# Minibinder variants against a Bacteroides heparinolyticus XRE family regulator

The target is an XRE family transcriptional regulator from Bacteroides heparinolyticus.

Target sequence: MTHLKARKASNHEAFGTFLMRELSRLHIRRNDFRDVCHMSRTYLEEIKQGKGNYEVDYYEHILRAFEEFTDEEDAHRIYVEGVRLLFPGLTKKDGGQEEV

Starting minibinder: SEEEEFDAEVLGLAKILAEPPVPPRVRAALLDILREGRDNASAEDRADYDIVIREIEAAQGALVPLERVERDILDFRRRHRFVDGRYVPLPPQ

The predicted pose of the binder on its target:
Amino acid sequence: MTHLKARKASNHEAFGTFLMRELSRLHIRRNDFRDVCHMSRTYLEEIKQGKGNYEVDYYEHILRAFEEFTDEEDAHRIYVEGVRLLFPGLTKKDGGQEEV
Amino acid sequence: SEEEEFDAEVLGLAKILAEPPVPPRVRAALLDILREGRDNASAEDRADYDIVIREIEAAQGALVPLERVERDILDFRRRHRFVDGRYVPLPPQ
Repeated sequence: MTHLKARKASNHEAFGTFLMRELSRLHIRRNDFRDVCHMSRTYLEEIKQGKGNYEVDYYEHILRAFEEFTDEEDAHRIYVEGVRLLFPGLTKKDGGQEEV
Repeated sequence: SEEEEFDAEVLGLAKILAEPPVPPRVRAALLDILREGRDNASAEDRADYDIVIREIEAAQGALVPLERVERDILDFRRRHRFVDGRYVPLPPQ
């Protein structure tokens, strides 16, 4: 039986930058965040740099971890913005700059 | 068996939306992102978006099994060929 496979290898540098910015804004210690996510130091470093191509469920799990650190509205904003950064081909162009 | 390649972004969003419970506000935002992707997609790729969006909209917040979405996409690809800017049905086999 044929199965669907995600094709595009992604560089998630914008996601990594966003993630670190939100951790800094909320004063979340990296060890505390890694504990909630059940994440190794190596995984966090790779995600920070936009390296690695993990399953979408893992990235989504990381975004949901902010629910443990901030209020519901802030966590929702982080989730939606983070998801948009995981899928850069879906970014609309009416409010953005050139995509390169 | 072989693996068919698919736009990772469409499948990724479908996978998130297939996992309950997704709050209505989150679901609406994710659907808007998916519709934007559909509008930006090539005519060839748009069919995958249409299938995913229809399955999710028909569910009205209920669980959409990811296997059904994948099956619907694969069935469509097996039964059609993209010719001259549109999908044309293939003969049954």

All structures and outcomes described here are computed, not measured.

## E9Y and R77L

The E9Y/R77L mutant shows greatly reduced predicted binding relative to the starting design, the initial reference. Binder E9, in helix 1, lies against target F87 and L90 and hydrogen-bonds to the G89 backbone, while binder R77, in helix 4, only grazes target L4. The mutant cannot be placed reliably. Tyrosine may fit the E9 site poorly, but neither mutation is tested alone.

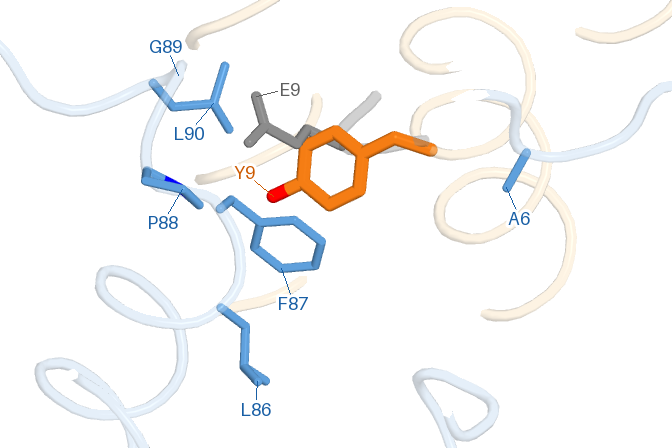
E9Y laid onto the reference pose, with the old side chain gray, the new one orange and target residues, including F87, G89 and L90, blue. Dashes in these pictures mark polar contacts in a single prediction; a bond that most other predictions lack is treated as absent in the text.

## S1V

With S1V, the binder's predicted hold on the target is looser. The binder's N-terminal serine rests against target M1, and with valine the complex has no dependable model. A small polar residue may suit this chain end better than a branched hydrophobic one.

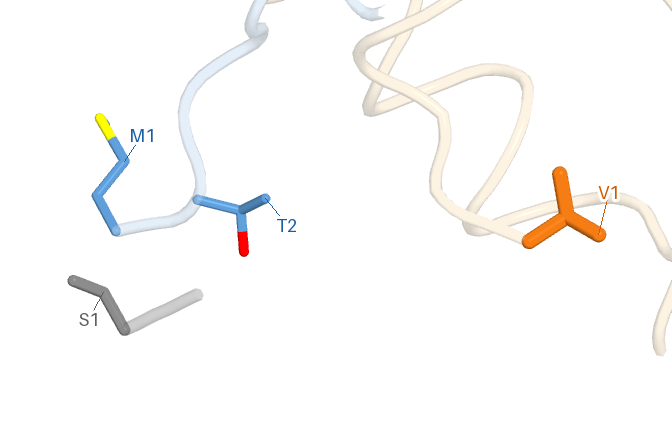
S1V laid onto the reference pose beside target M1 and T2.

## I16Y

For the binder carrying I16Y, modelled association is disfavored relative to the reference. I16, in binder helix 1, sits against target V56 and E60. The mutant's placement is uncertain, but a large ring with a polar tip plausibly fits this space less well than isoleucine.

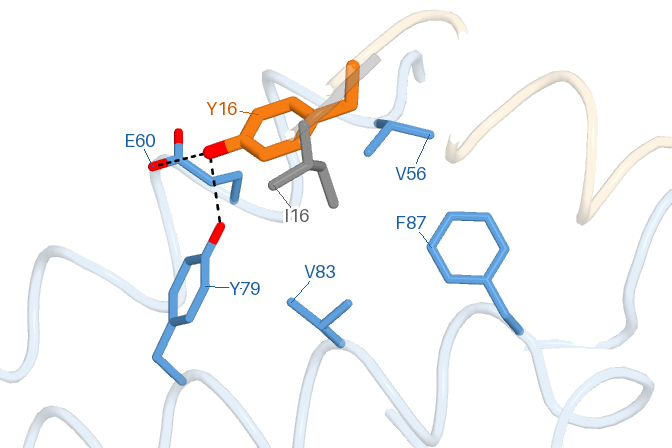
I16Y among target V56, E60, Y79, V83 and F87.

## R81P

Calculations indicate that R81P disfavors complex formation. Binder R81 lies in a strand and makes no lasting target contact, and the mutant has no clear binding mode, so contacts do not explain the result. Proline lacks a backbone NH and may disturb the binder's own strand.

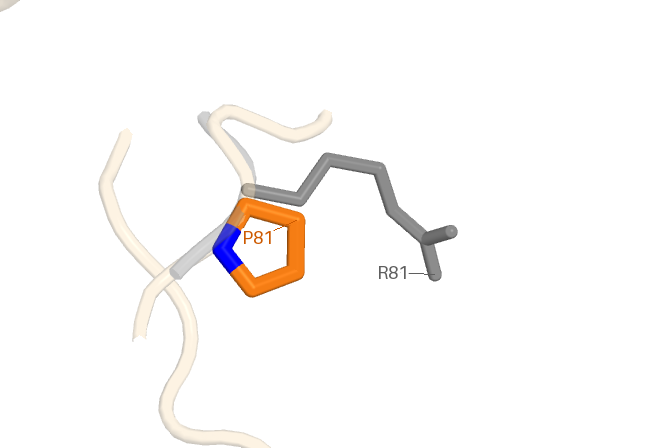
R81P laid onto the reference pose, with no target residue near enough to draw.

## E3W

The E3W mutant shows essentially unchanged predicted binding and is not kept. E3, in the binder's N-terminal loop, lies along target K5 and forms a salt bridge with it, whereas tryptophan finds no consistent partner. Other losses include the salt bridge from binder K15 to target E55. Both charge pairs appear dispensable.

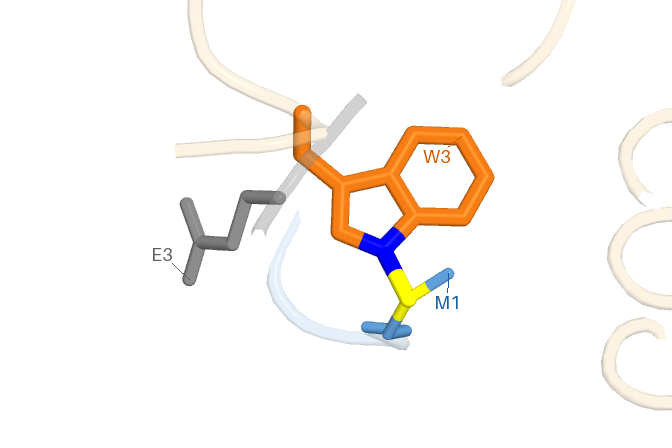
E3W near target M1, with the reference binder laid onto the mutant's pose.

## E3G and L74M

Together, E3G and L74M loosen the predicted hold. Glycine removes the side chain that pairs with target K5, and methionine replaces a helix 4 leucine that covers target T2 and L4. No trustworthy arrangement emerges. Since E3W loses the same salt bridge harmlessly, a floppier loop or poorer packing at binder position 74 seems the likelier cause.

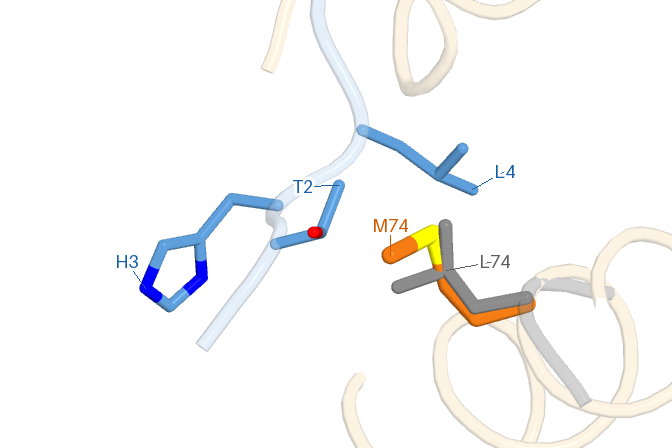
L74M laid onto the reference pose beside target T2, H3 and L4.

## F6V

With F6V, predicted association is strongly favored over the reference, and this mutant becomes the new reference. Like phenylalanine, valine in this binder loop contacts target L4 and makes backbone hydrogen bonds with target K5 and R7. Its β-branched side chain favors an extended backbone, which may support this strand-like pairing.

Elsewhere, binder I33 gains target V83, while losses include the bond from binder E9 to target G89. The contacts alone do not account for so large a gain.

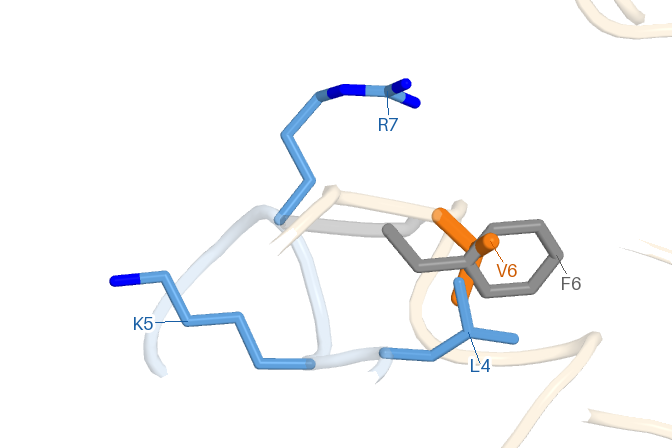
F6V alongside target L4, K5 and R7.

## E9D

By calculation, E9D disfavors complex formation. In the current reference, binder E9 rests on target F87; aspartate also reaches target G89 and L90 and bonds to the G89 backbone. Helix 1 gains some hydrophobic contacts, but binder E5, L11 and I16 lose target R7, K5 and E60, respectively. The shorter side chain may draw the helix into a less favorable position.

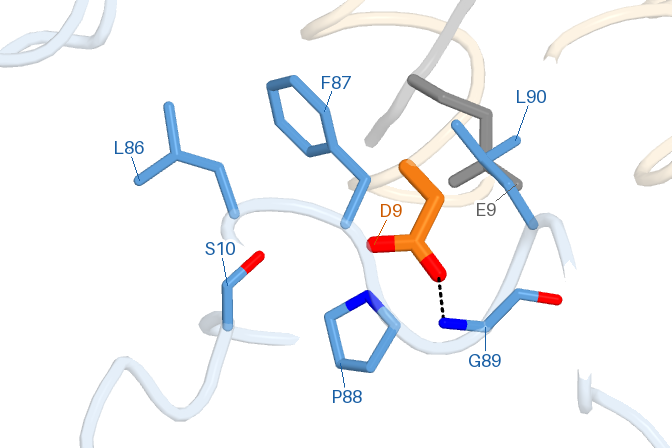
E9D near target S10, F87, G89 and L90.

## S1V and P21Q

The S1V/P21Q mutant shows reduced predicted binding. Binder S1 hydrogen-bonds to the backbone of target M1, while valine, lacking a hydroxyl, keeps no stable contact. Binder loop position 21 only brushes target R64 with either residue. The earlier result for S1V alone makes it the likelier cause.

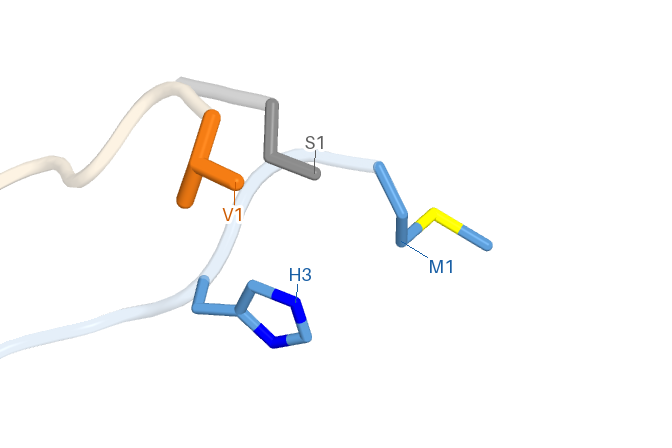
S1V beside target M1 and H3.

## L11D

L11D makes the predicted hold much looser. L11, in binder helix 1, leans on target K5. Although aspartate could in principle pair with that lysine, the mutant has no well-defined position on the target. The site probably needs nonpolar packing more than a charge, and aspartate may also weaken the helix.

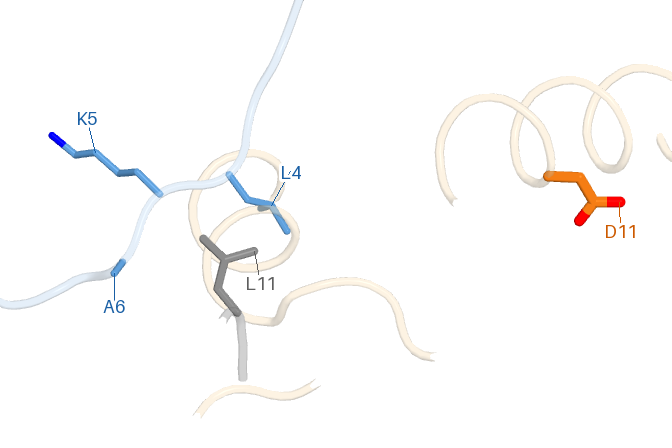
L11D laid onto the reference pose near target L4, K5 and A6.

## E9R and P20Y

For the binder carrying E9R and P20Y, modelled association is favored, and both mutations enter the reference. Binder loop residue P20 has no regular partner, whereas tyrosine lies across target D57 and E60 and hydrogen-bonds to D57. Binder R9 retains target F87 and adds L90 and a bond to the P88 backbone.

Binder I16 also gains target V83 and F87, though binder E5 and K15 lose salt bridges and L11 leaves target K5. A ring with a hydroxyl plausibly suits the acidic patch, but either mutation could supply the gain.

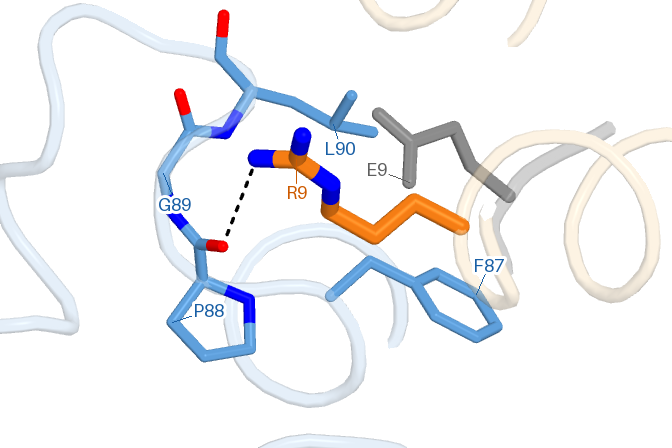
E9R beside target F87, P88, G89 and L90.

## P23R and L74W

Calculations indicate that P23R with L74W strongly disfavors complex formation. Binder loop position 23 trades packing against target H76 for a salt bridge with target E72. Binder W74 keeps target T2 and L4 but loses H3. Binder R77 now approaches the like-charged target R7, and binder I16 and P21 lose target F87 and R64. Losing a rigid proline, adding a bulky ring, or both may shift the interface.

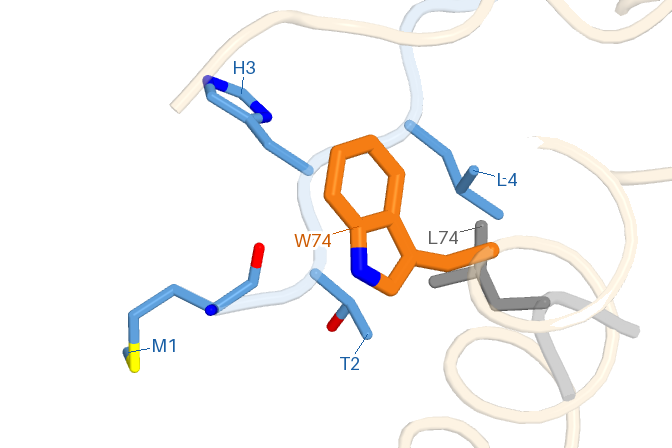
L74W against target M1, T2, H3 and L4.

## D7W and A8E

The D7W/A8E mutant shows sharply reduced predicted binding. Binder D7, just before helix 1, skims target R7, and binder A8, within the helix, sits against target A9. The new contacts cannot be assigned with confidence. Glutamate may crowd a close approach, or tryptophan may remove an aspartate that stabilizes the start of the helix.

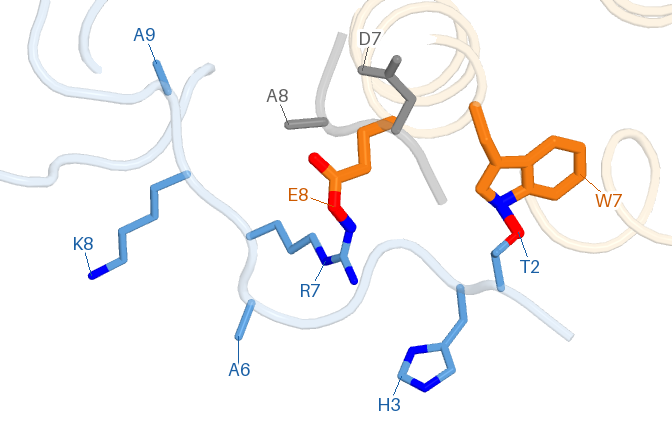
D7W and A8E near target A6, R7, K8 and A9.

## E4I

With E4I, the predicted hold is neither tighter nor looser, and the reference stands. Isoleucine preserves this binder loop residue's backbone hydrogen bonds with target H3 and K5 and adds packing against target T2 and L4. The backbone seems to matter more here than the side chain.

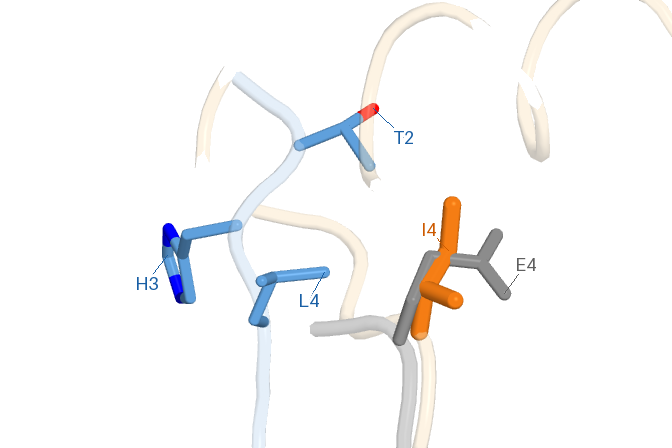
E4I alongside target T2, H3 and L4.

## E3A and I33R

With E3A and I33R, predicted association is strongly disfavored relative to the reference. Alanine cannot form the salt bridge to target K5, and arginine replaces a helix 2 isoleucine lying against target R84. Modelling yields no reliable complex. Because binder position 3 tolerates tryptophan, repulsion between the arginines is the more plausible cause, though it is not isolated.

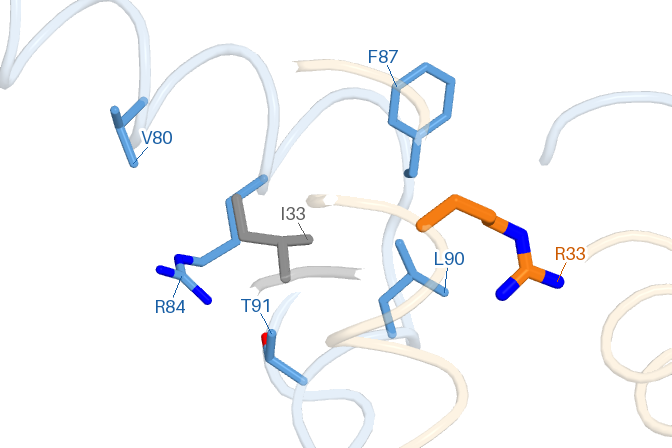
I33R laid onto the reference pose near target V80, R84, F87 and L90.

## V22Q and I33L

V22Q with I33L is computed to be roughly neutral toward complex formation, and neither is kept. Binder loop position 22 still contacts target Y79, and position 33 still contacts target R84. Binder N40 gains target K92, while binder E3 and E36 lose their salt bridges. Leucine apparently preserves the nonpolar surface that isoleucine offers.

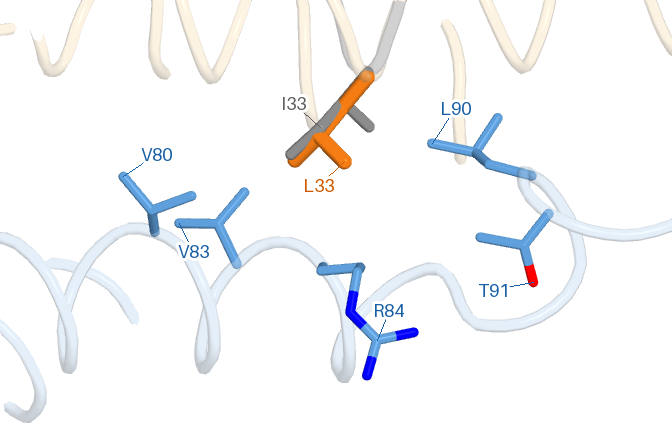
I33L among target V80, V83, R84 and L90.

## G37P

The G37P mutant shows far weaker predicted binding. G37, in binder helix 2, makes only glancing contact with target L90, and the mutant's docking is unresolved. Proline probably distorts the helix, which also presents binder I33 and E36 to target R84.

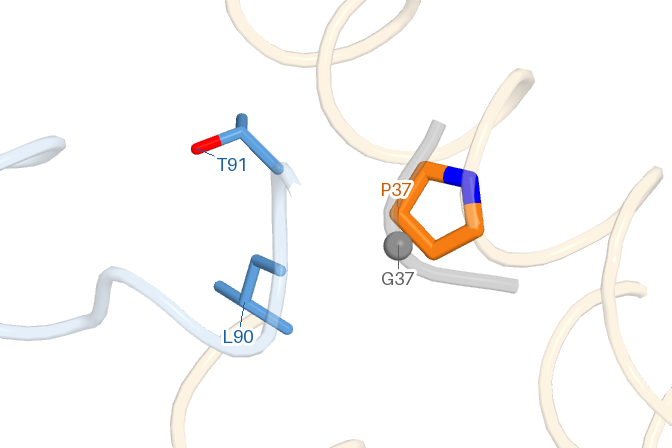
G37P beside target L90 and T91.

## R9E and V10L

R9E and V10L tighten the predicted hold, and both join the reference. Like arginine, the restored binder E9 contacts target F87 and L90, but it exchanges the bond to target P88 for hydrogen bonds to target S10 and the G89 and L90 backbone. Binder L10 just reaches target L90, where valine has no persistent contact, and binder I73 loses target L4.

A carboxylate suits backbone NH groups, and leucine favors a helix more than valine does, so either mutation may contribute.

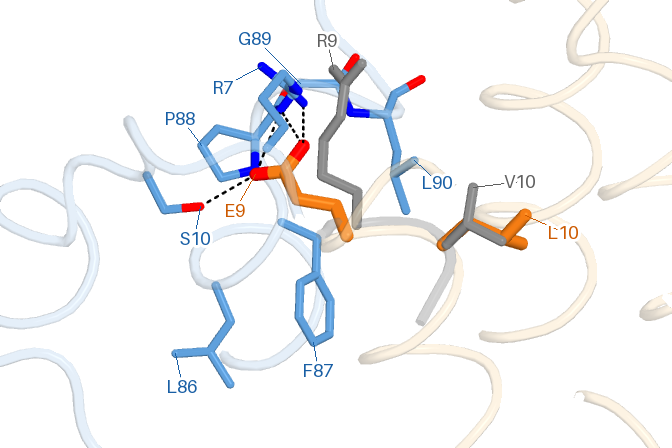
R9E and V10L near target S10, F87, G89 and L90.

## E4L and R78S

For the binder carrying E4L and R78S, predicted association is on par with the reference, which is retained. Binder L4 keeps the backbone pairing with target K5, extends it to target H3 and touches target T2. In binder helix 4, serine gives up R78's marginal contact with target T2. As with E4I, extra packing at position 4 brings no evident benefit.

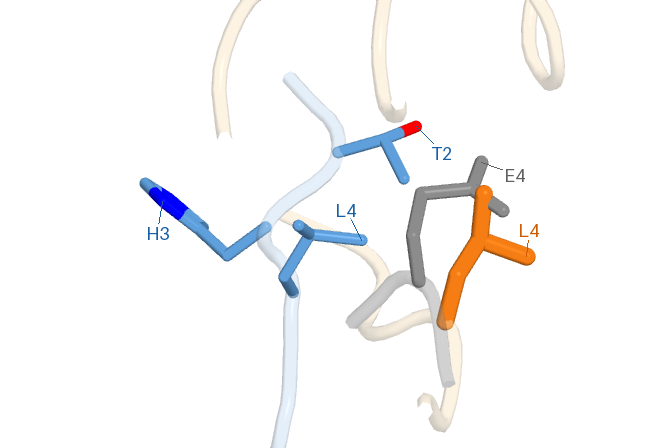
E4L alongside target T2, H3 and L4.

## The best design: F6V, V10L and P20Y

The top-ranked design carries F6V, V10L and P20Y, with glutamate back at position 9. Its predicted binding is far better than that of the starting design, and its interface is modelled with confidence.

Final sequence: SEEEEVDAELLGLAKILAEYPVPPRVRAALLDILREGRDNASAEDRADYDIVIREIEAAQGALVPLERVERDILDFRRRHRFVDGRYVPLPPQ

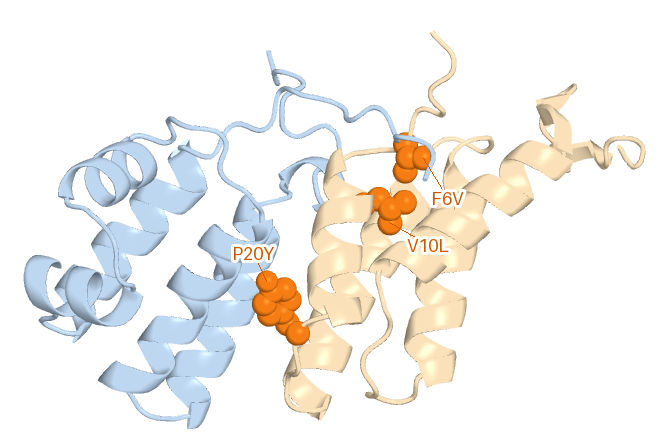
The final complex, with the target pale blue, the binder pale orange and the F6V, V10L and P20Y side chains as orange spheres.

## What this target wants from a binder

The predictions favor an extended binder N-terminus whose backbone pairs with target K5 at positions 4 and 6. Valine at 6, against target L4, is the clearest single gain. Position 4 accepts glutamate, isoleucine or leucine, and the salt bridge from position 3 appears optional.

They also favor aliphatic side chains at binder positions 13, 16, 26, 30 and 33, covering target Y79, V80, V83, R84, F87 and L90, although only 16 and 33 are varied here. At the polar edges, the best model has binder Y20 on target D57 and E60, and binder E9 bonded to the target G89 and L90 backbone, each introduced alongside another mutation. Position 9 seems to suit a long, flexible polar side chain better than aspartate.

The predictions argue against binder valine at 1, aspartate at 11, tyrosine at 16 and proline at 37 or 81. Less directly, double mutants caution against arginine facing target R84, larger residues at binder positions 7 and 8, and replacing binder P23 or L74. Added contacts alone do not reliably improve predicted binding.